Target, the sporulation protein YabP from Eubacteriales: MTEEKNTNRLPHQIILDNRKNLSVSGVENIESFDDNTIILITSMGELTIRGTELHITKSNVETGELIMDGSITDLIYTERVPKKETSGKLFGRLFGA

Starting design, a 69-residue minibinder: GEAEKREYKRQLADIVKEVFRDGGSLSRETLREHLATLQHIRRAMAGLLSPAEASEMEVAMQDIERLLA

Structure prediction before any mutation:
């Protein structure tokens, strides 16, 4: 019974330029950030960005866009885990939780 | 000391996350409080933030300014 409202999600895209400039759209939240790791919640899952000297240079809260600079080594997607999902049984066994 | 620096960096991260997540729905009072806190952190941590941390702080402050405009 979930009415989606006030959710202006752009399609998720990333544009990586020379592994030094990354533009990300469809960002719903910034989970954490530091010089080596930026973790974003996107419409297509959790995106973990690893590297060195990472920093966000521009953000647009209203459109869900981020632009960052740094030396990027990894882009890793992990499935979002909705709190209300009933499939947690399977993942609990697989992740040891 | 190092504990104080860690606390400021935690506050910075918390504000950035909240502004990005909820910025369009935060009250003007909350946005002004966040801006003031970031300004305080910028002053208190001058020279102690990494370039990445300083850049993120500036971006968050700009986002808050846009939301208050």
């Amino acid at each position: 019974m979930t009415e989606e409202k006030n959710t202006n999600r752009l399609p998720h895209q990333i544009i990586l330029d020379n592994r030094k400039n990354l533009s990300v759209s469809g960002v719903e939240n910034i989970e954490s950030f530091d010089d080596n790791t930026i973790i974003l919640i996107t419409s297509m899952g959790e995106l973990t960005i690893r590297g060195t000297e990472l920093h966000i240079t521009k953000s647009n809260v209203e459109t869900g866009e981020l632009i960052m600079d740094g030396s990027i080594t990894d882009l890793i997607y992990t499935e979002r885990v909705p709190k209300k999902e009933t499939s947690g049984k399977l993942f609990g066994r697989l992740f040891g939780a | 000391g190092e504990a104080e620096k860690r606390e400021y960096k935690r506050q910075l991260a918390d504000i950035v996350k909240e502004v990005f997540r909820d910025g369009g729905s935060l009250s003007r009072e909350t946005l002004r409080e966040h801006l003031a806190t970031l300004q305080h952190i910028r002053r208190a941590m001058a020279g102690l933030l990494s370039p990445a941390e300083a850049s993120e702080m500036e971006v968050a402050m700009q986002d808050i300014e846009r939301l208050l405009a």

The site is mostly strand, with hydrophobic target residues I30, F33, I38, I56 and L66, and loops carrying the acidic target pair D34 and D35 and target V61. The binder meets it with helices 1 and 3.

All structures and outcomes here come from computation, not from binding measurements. Each design is made from and compared with the template, the best design so far. Residues belong to the binder unless marked as the target's.

What do S55→E and E56→D do to the starting design?

Prediction: The pair is harmful. In helix 3, S55 hydrogen-bonds to the backbone of target I56, while E56 lies against target F33 and I56. The variant cannot be placed reliably, so its contacts are unknown.

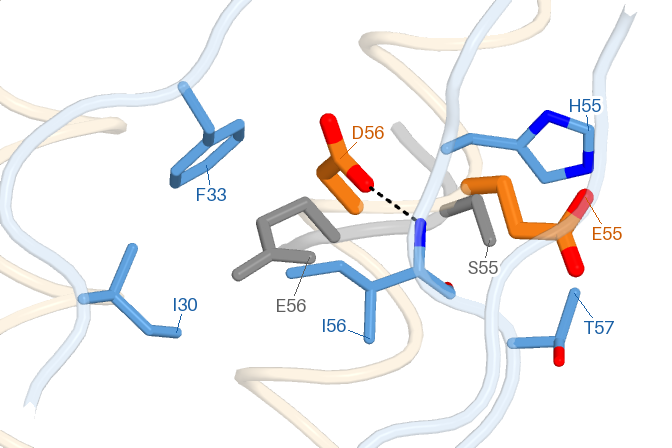
S55→E and E56→D near target F33, H55 and I56, with old side chains gray, new ones orange and target residues blue. Throughout, dashed lines are the polar contacts of just the one model drawn; the text counts only contacts that most of the models share.

What about E56→D alone?

Prediction: It is harmless, but no gain, and is not kept. Aspartate still touches target F33, meets target H55 and hydrogen-bonds to the backbone of target I56. This points to S55→E as the likely problem in the previous pair.

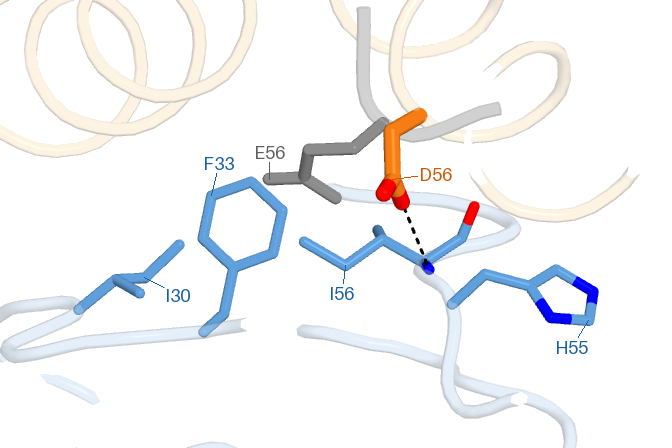
E56→D beside target F33, H55 and I56.

How does A52→K fare?

Prediction: This substitution is harmful. A52, early in helix 3, rests against target H55, and with lysine no dependable binding arrangement emerges. A long, charged side chain may fit poorly here.

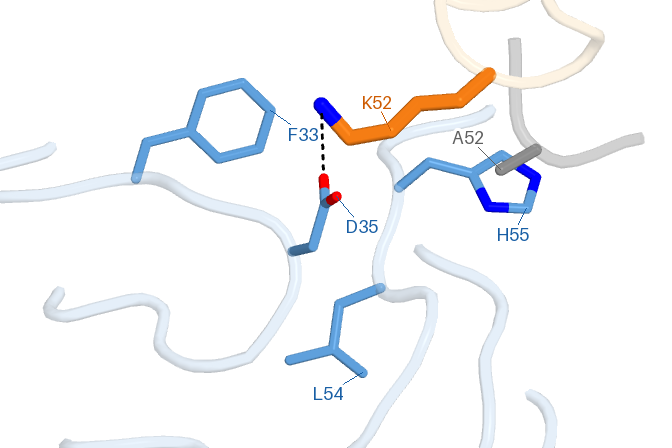
A52→K near target D35, L54 and H55.

What happens with E56→F?

Prediction: It is very helpful, and this design becomes the template. Glutamate touches target F33 and I56, whereas phenylalanine also reaches target I30, I38 and L66. The ring probably fills a hydrophobic hollow that a carboxylate suits poorly.

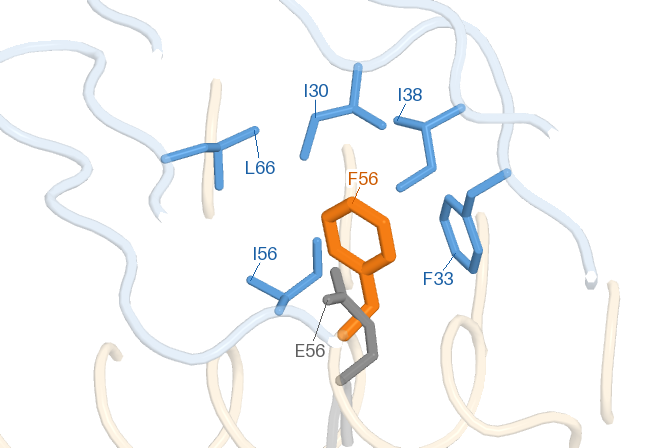
E56→F among target I30, F33, I38, I56 and L66.

How does the template respond to S55→F with L67→K?

Prediction: The combination is very harmful and leaves the binder's placement uncertain. L67 has no stable target contact, but S55 sits against target H55 and I56. Phenylalanine lacks serine's hydrogen-bonding hydroxyl and may crowd the strand, though L67→K could contribute too.

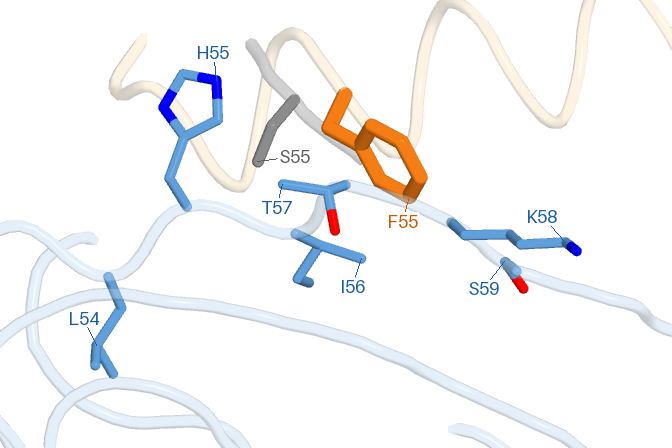
S55→F beside target H55, I56 and T57.

What follows from V19→Y and F20→M in helix 1?

Prediction: Together they are very harmful. Y19 meets target V61 more fully than valine does. However, F20 spans target V27, I30, V61, G64 and L66, and methionine retains only target I30, which probably outweighs that gain.

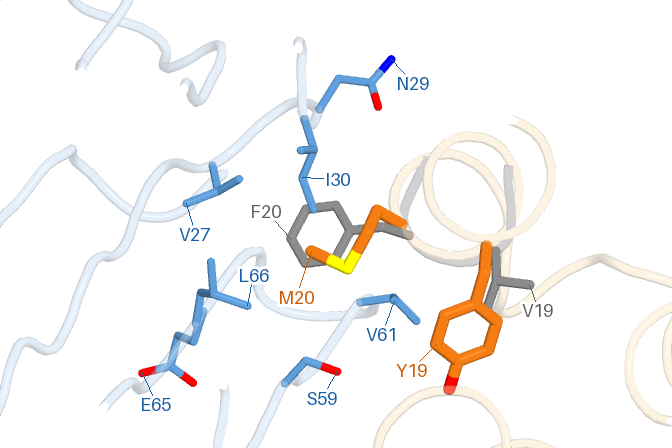
V19→Y and F20→M near target V27, I30, V61 and L66.

And if F20→M comes with R21→M?

Prediction: This is also very harmful. M21 keeps arginine's contact with target N29 and adds target I30, but M20 again loses most of the ring's reach. The shared F20→M is the likeliest cause in both designs, although it is not tested alone.

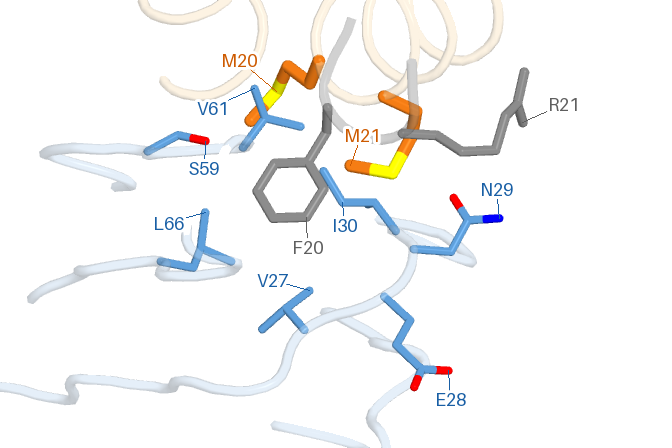
F20→M and R21→M near target V27, N29 and I30.

What is the effect of F56→V?

Prediction: Valine is harmful here. It holds on to target F33 and I56 but falls short of target I30, I38 and L66. Hydrophobic character apparently needs enough bulk behind it at this position.

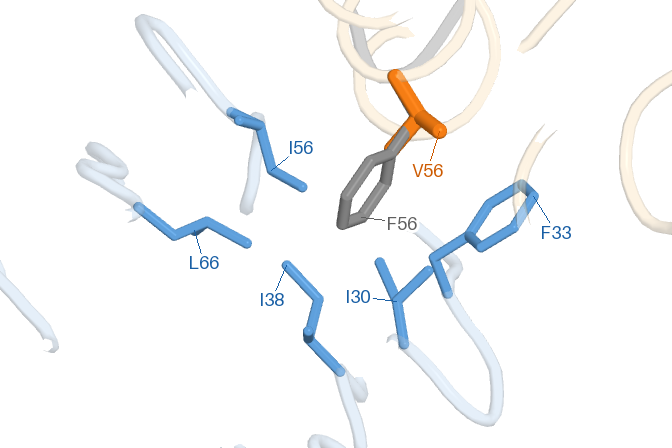
F56→V among target I30, F33, I38, I56 and L66.

Where do S25→Q and A52→G lead?

Prediction: They are harmless, leaving the design about level, and the template stays. Neither residue at position 25 engages the target steadily. Position 52 trades a backbone hydrogen bond with target L54 for one with target D35, perhaps a roughly even exchange.

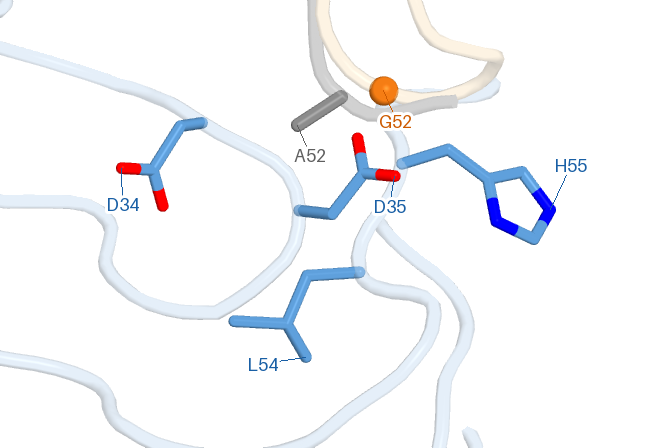
A52→G near target D35 and L54.

How do F20→Y and A52→F fare together?

Prediction: The pair is harmful. Y20 gains a hydrogen bond to the backbone of target E65 but loses target L66. F52 spreads over target F33, D34, D35, I38, L54 and I56, yet the backbone bond to target L54 disappears and F56 loses target I38. The added bulk may disturb the existing fit, but neither substitution can be singled out.

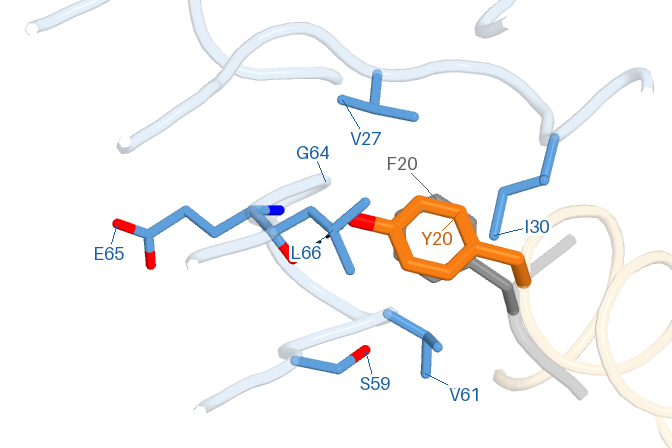
F20→Y near target V61, E65 and L66.

What comes of V19→A with F56→Q?

Prediction: The result is very harmful. Position 19 only grazes target V61 either way, while Q56 gives up the ring's contacts with target I30, I38 and L66. A polar amide in this hydrophobic hollow is the more plausible cause, in keeping with the other variants at 56.

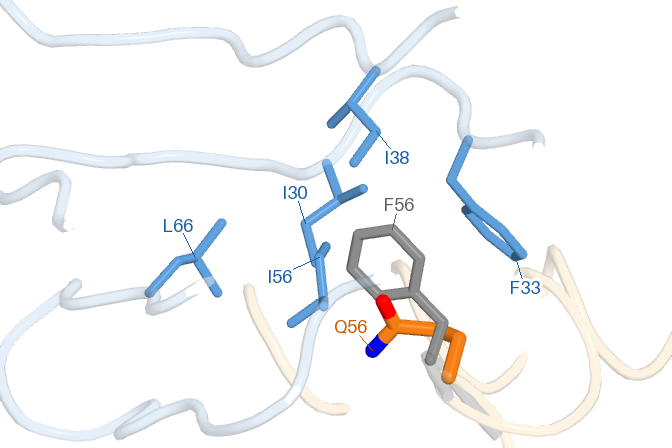
F56→Q among target I30, F33, I38, I56 and L66.

What do G24→P and E53→R bring?

Prediction: They are helpful, and both enter the template. P24 touches target V61, where glycine has no lasting contact. R53 stays against target F33, adds target D34 and forms a salt bridge with target D35, whose negative charge previously lay close to that of E53. Either the added packing or the charge reversal could account for the gain.

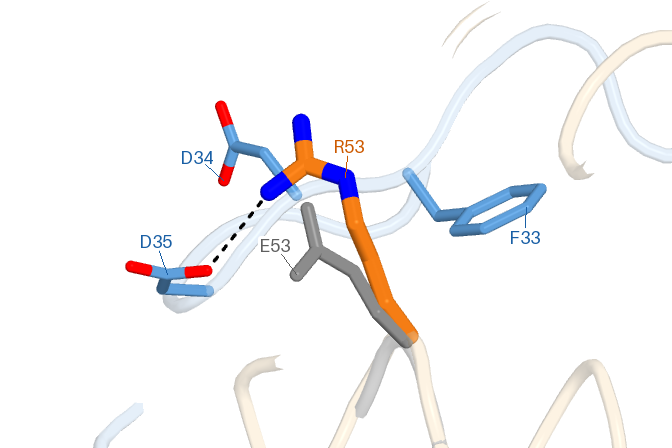
E53→R beside target F33, D34 and D35, with the old binder laid onto the new pose.

How about L12→M and F20→Q?

Prediction: These substitutions are very harmful. Position 12 touches target F33 before and after. Q20 meets only target N29 and I30, leaving target V27, V61, G64 and L66, which suggests that glutamine cannot replace the ring on this nonpolar patch.

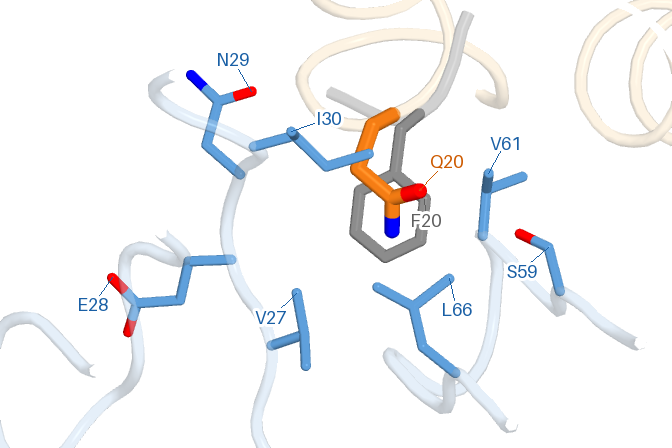
F20→Q near target V27, N29, I30, V61 and L66.

What happens with V59→Y and D63→Q, further along helix 3?

Prediction: The change is very harmful. V59 lies against target I56 and K58, whereas tyrosine meets target S59 instead. Q63 loses aspartate's hydrogen bond to target S59 and has no stable contact. F20 and P24 also lose contacts, so the disturbance seems to extend to helix 1.

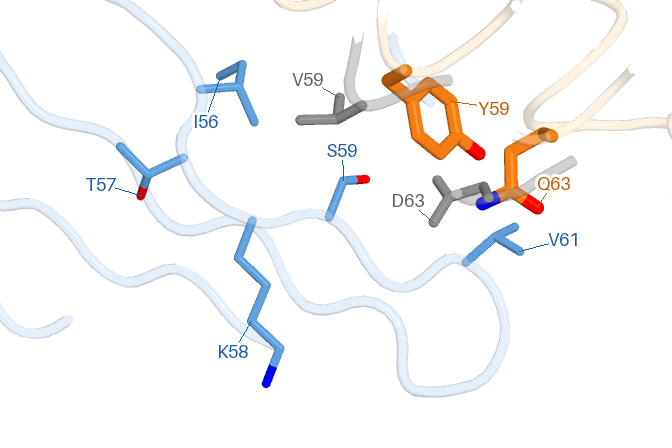
V59→Y and D63→Q near target I56, K58, S59 and V61.

What is the outcome of L48→G with A52→L?

Prediction: The pair is helpful and is carried into the template. L52 keeps alanine's contacts, including the backbone hydrogen bond with target L54, and adds target N36, I38 and I56. That extra packing is a likely explanation. Loop position 48 stays off the target, although glycine there could help indirectly.

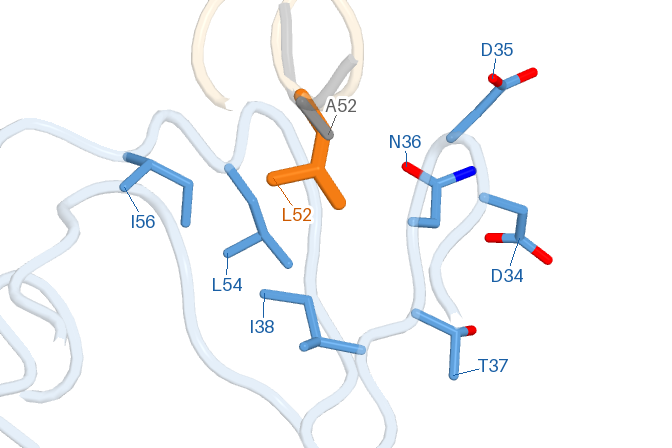
A52→L among target D35, N36, I38, L54 and I56.

What does E4→R do?

Prediction: It is harmless and leaves the template as it is. Neither side chain, early in helix 1, makes a lasting target contact, which probably explains why this charge reversal matters so little.

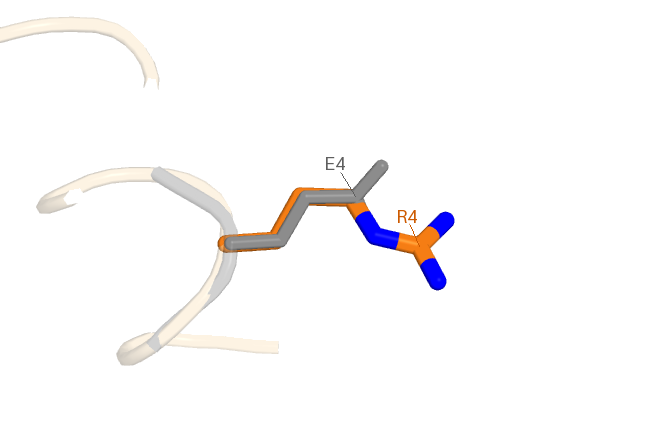
E4→R, with no target residue close enough to be drawn.

How does a design with L52→A and D63→E compare?

Prediction: This combination is very harmful. Alanine keeps the backbone bond to target L54 but gives up packing against target N36, I38, L54 and I56. E63 still hydrogen-bonds to target S59 and adds a bond to the backbone of target N60. The lost packing looks costly, though the longer acid may share the blame.

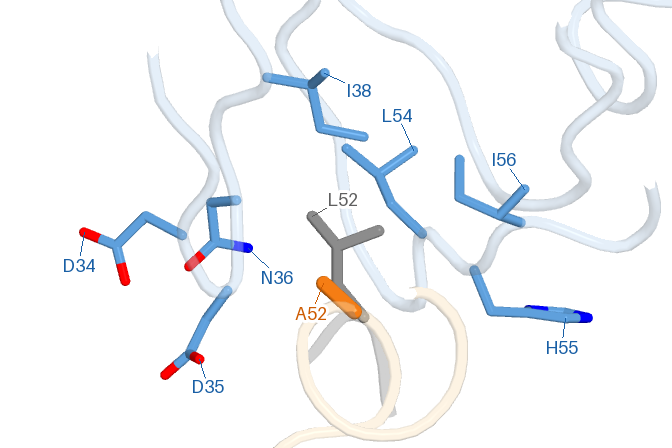
L52→A among target D35, N36, I38, L54 and I56.

What results from V19→F and F20→I?

Prediction: The two are very harmful. F19 makes fuller contact with target V61, but I20 reaches only target N29 and I30. An aromatic ring at 19 apparently cannot stand in for one at 20.

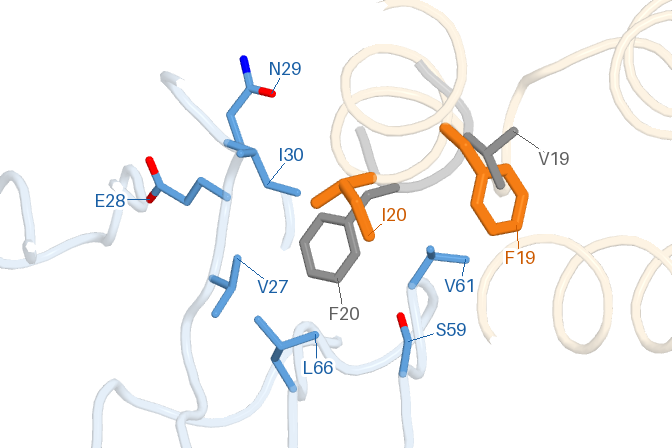
V19→F and F20→I near target V27, N29, I30, V61 and L66.

The best design overall carries G24→P, L48→G, A52→L, E53→R and E56→F, which together are predicted to be very helpful relative to the start.

Its sequence: GEAEKREYKRQLADIVKEVFRDGPSLSRETLREHLATLQHIRRAMAGGLSPLRASFMEVAMQDIERLLA

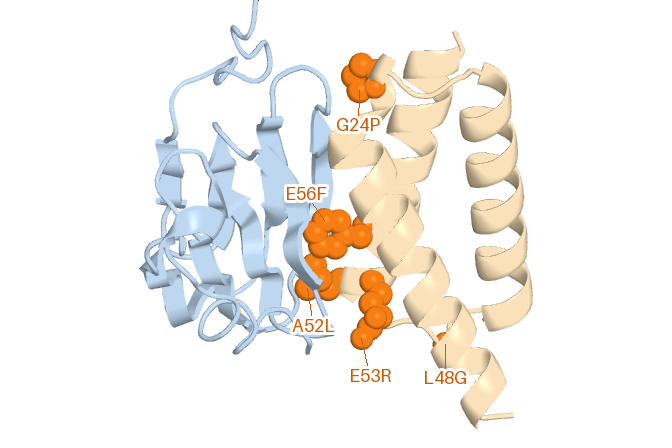
The whole final complex, with the target pale blue, the binder pale orange and side chains that differ from the start as orange spheres.

What does this target want from a binder?

The predictions favor two phenylalanine anchors: F56 among target I30, F33, I38, I56 and L66, and F20 across target V27, I30, V61, G64 and L66. Single substitutions support F56, while the case for F20 rests on paired ones. Also on paired evidence, they favor leucine at 52 to extend the hydrophobic contact, arginine at 53 opposite target D35, and proline at 24 against target V61.

Along the target strand, the favored side chains are compact: S55 and D63 for hydrogen bonds, with V59 between them. L12, A13 and V16 cover target F33. The predictions argue against smaller or polar residues at either anchor, lysine at 52 and, less certainly, tyrosine at 20 or larger side chains at 55, 59 and 63.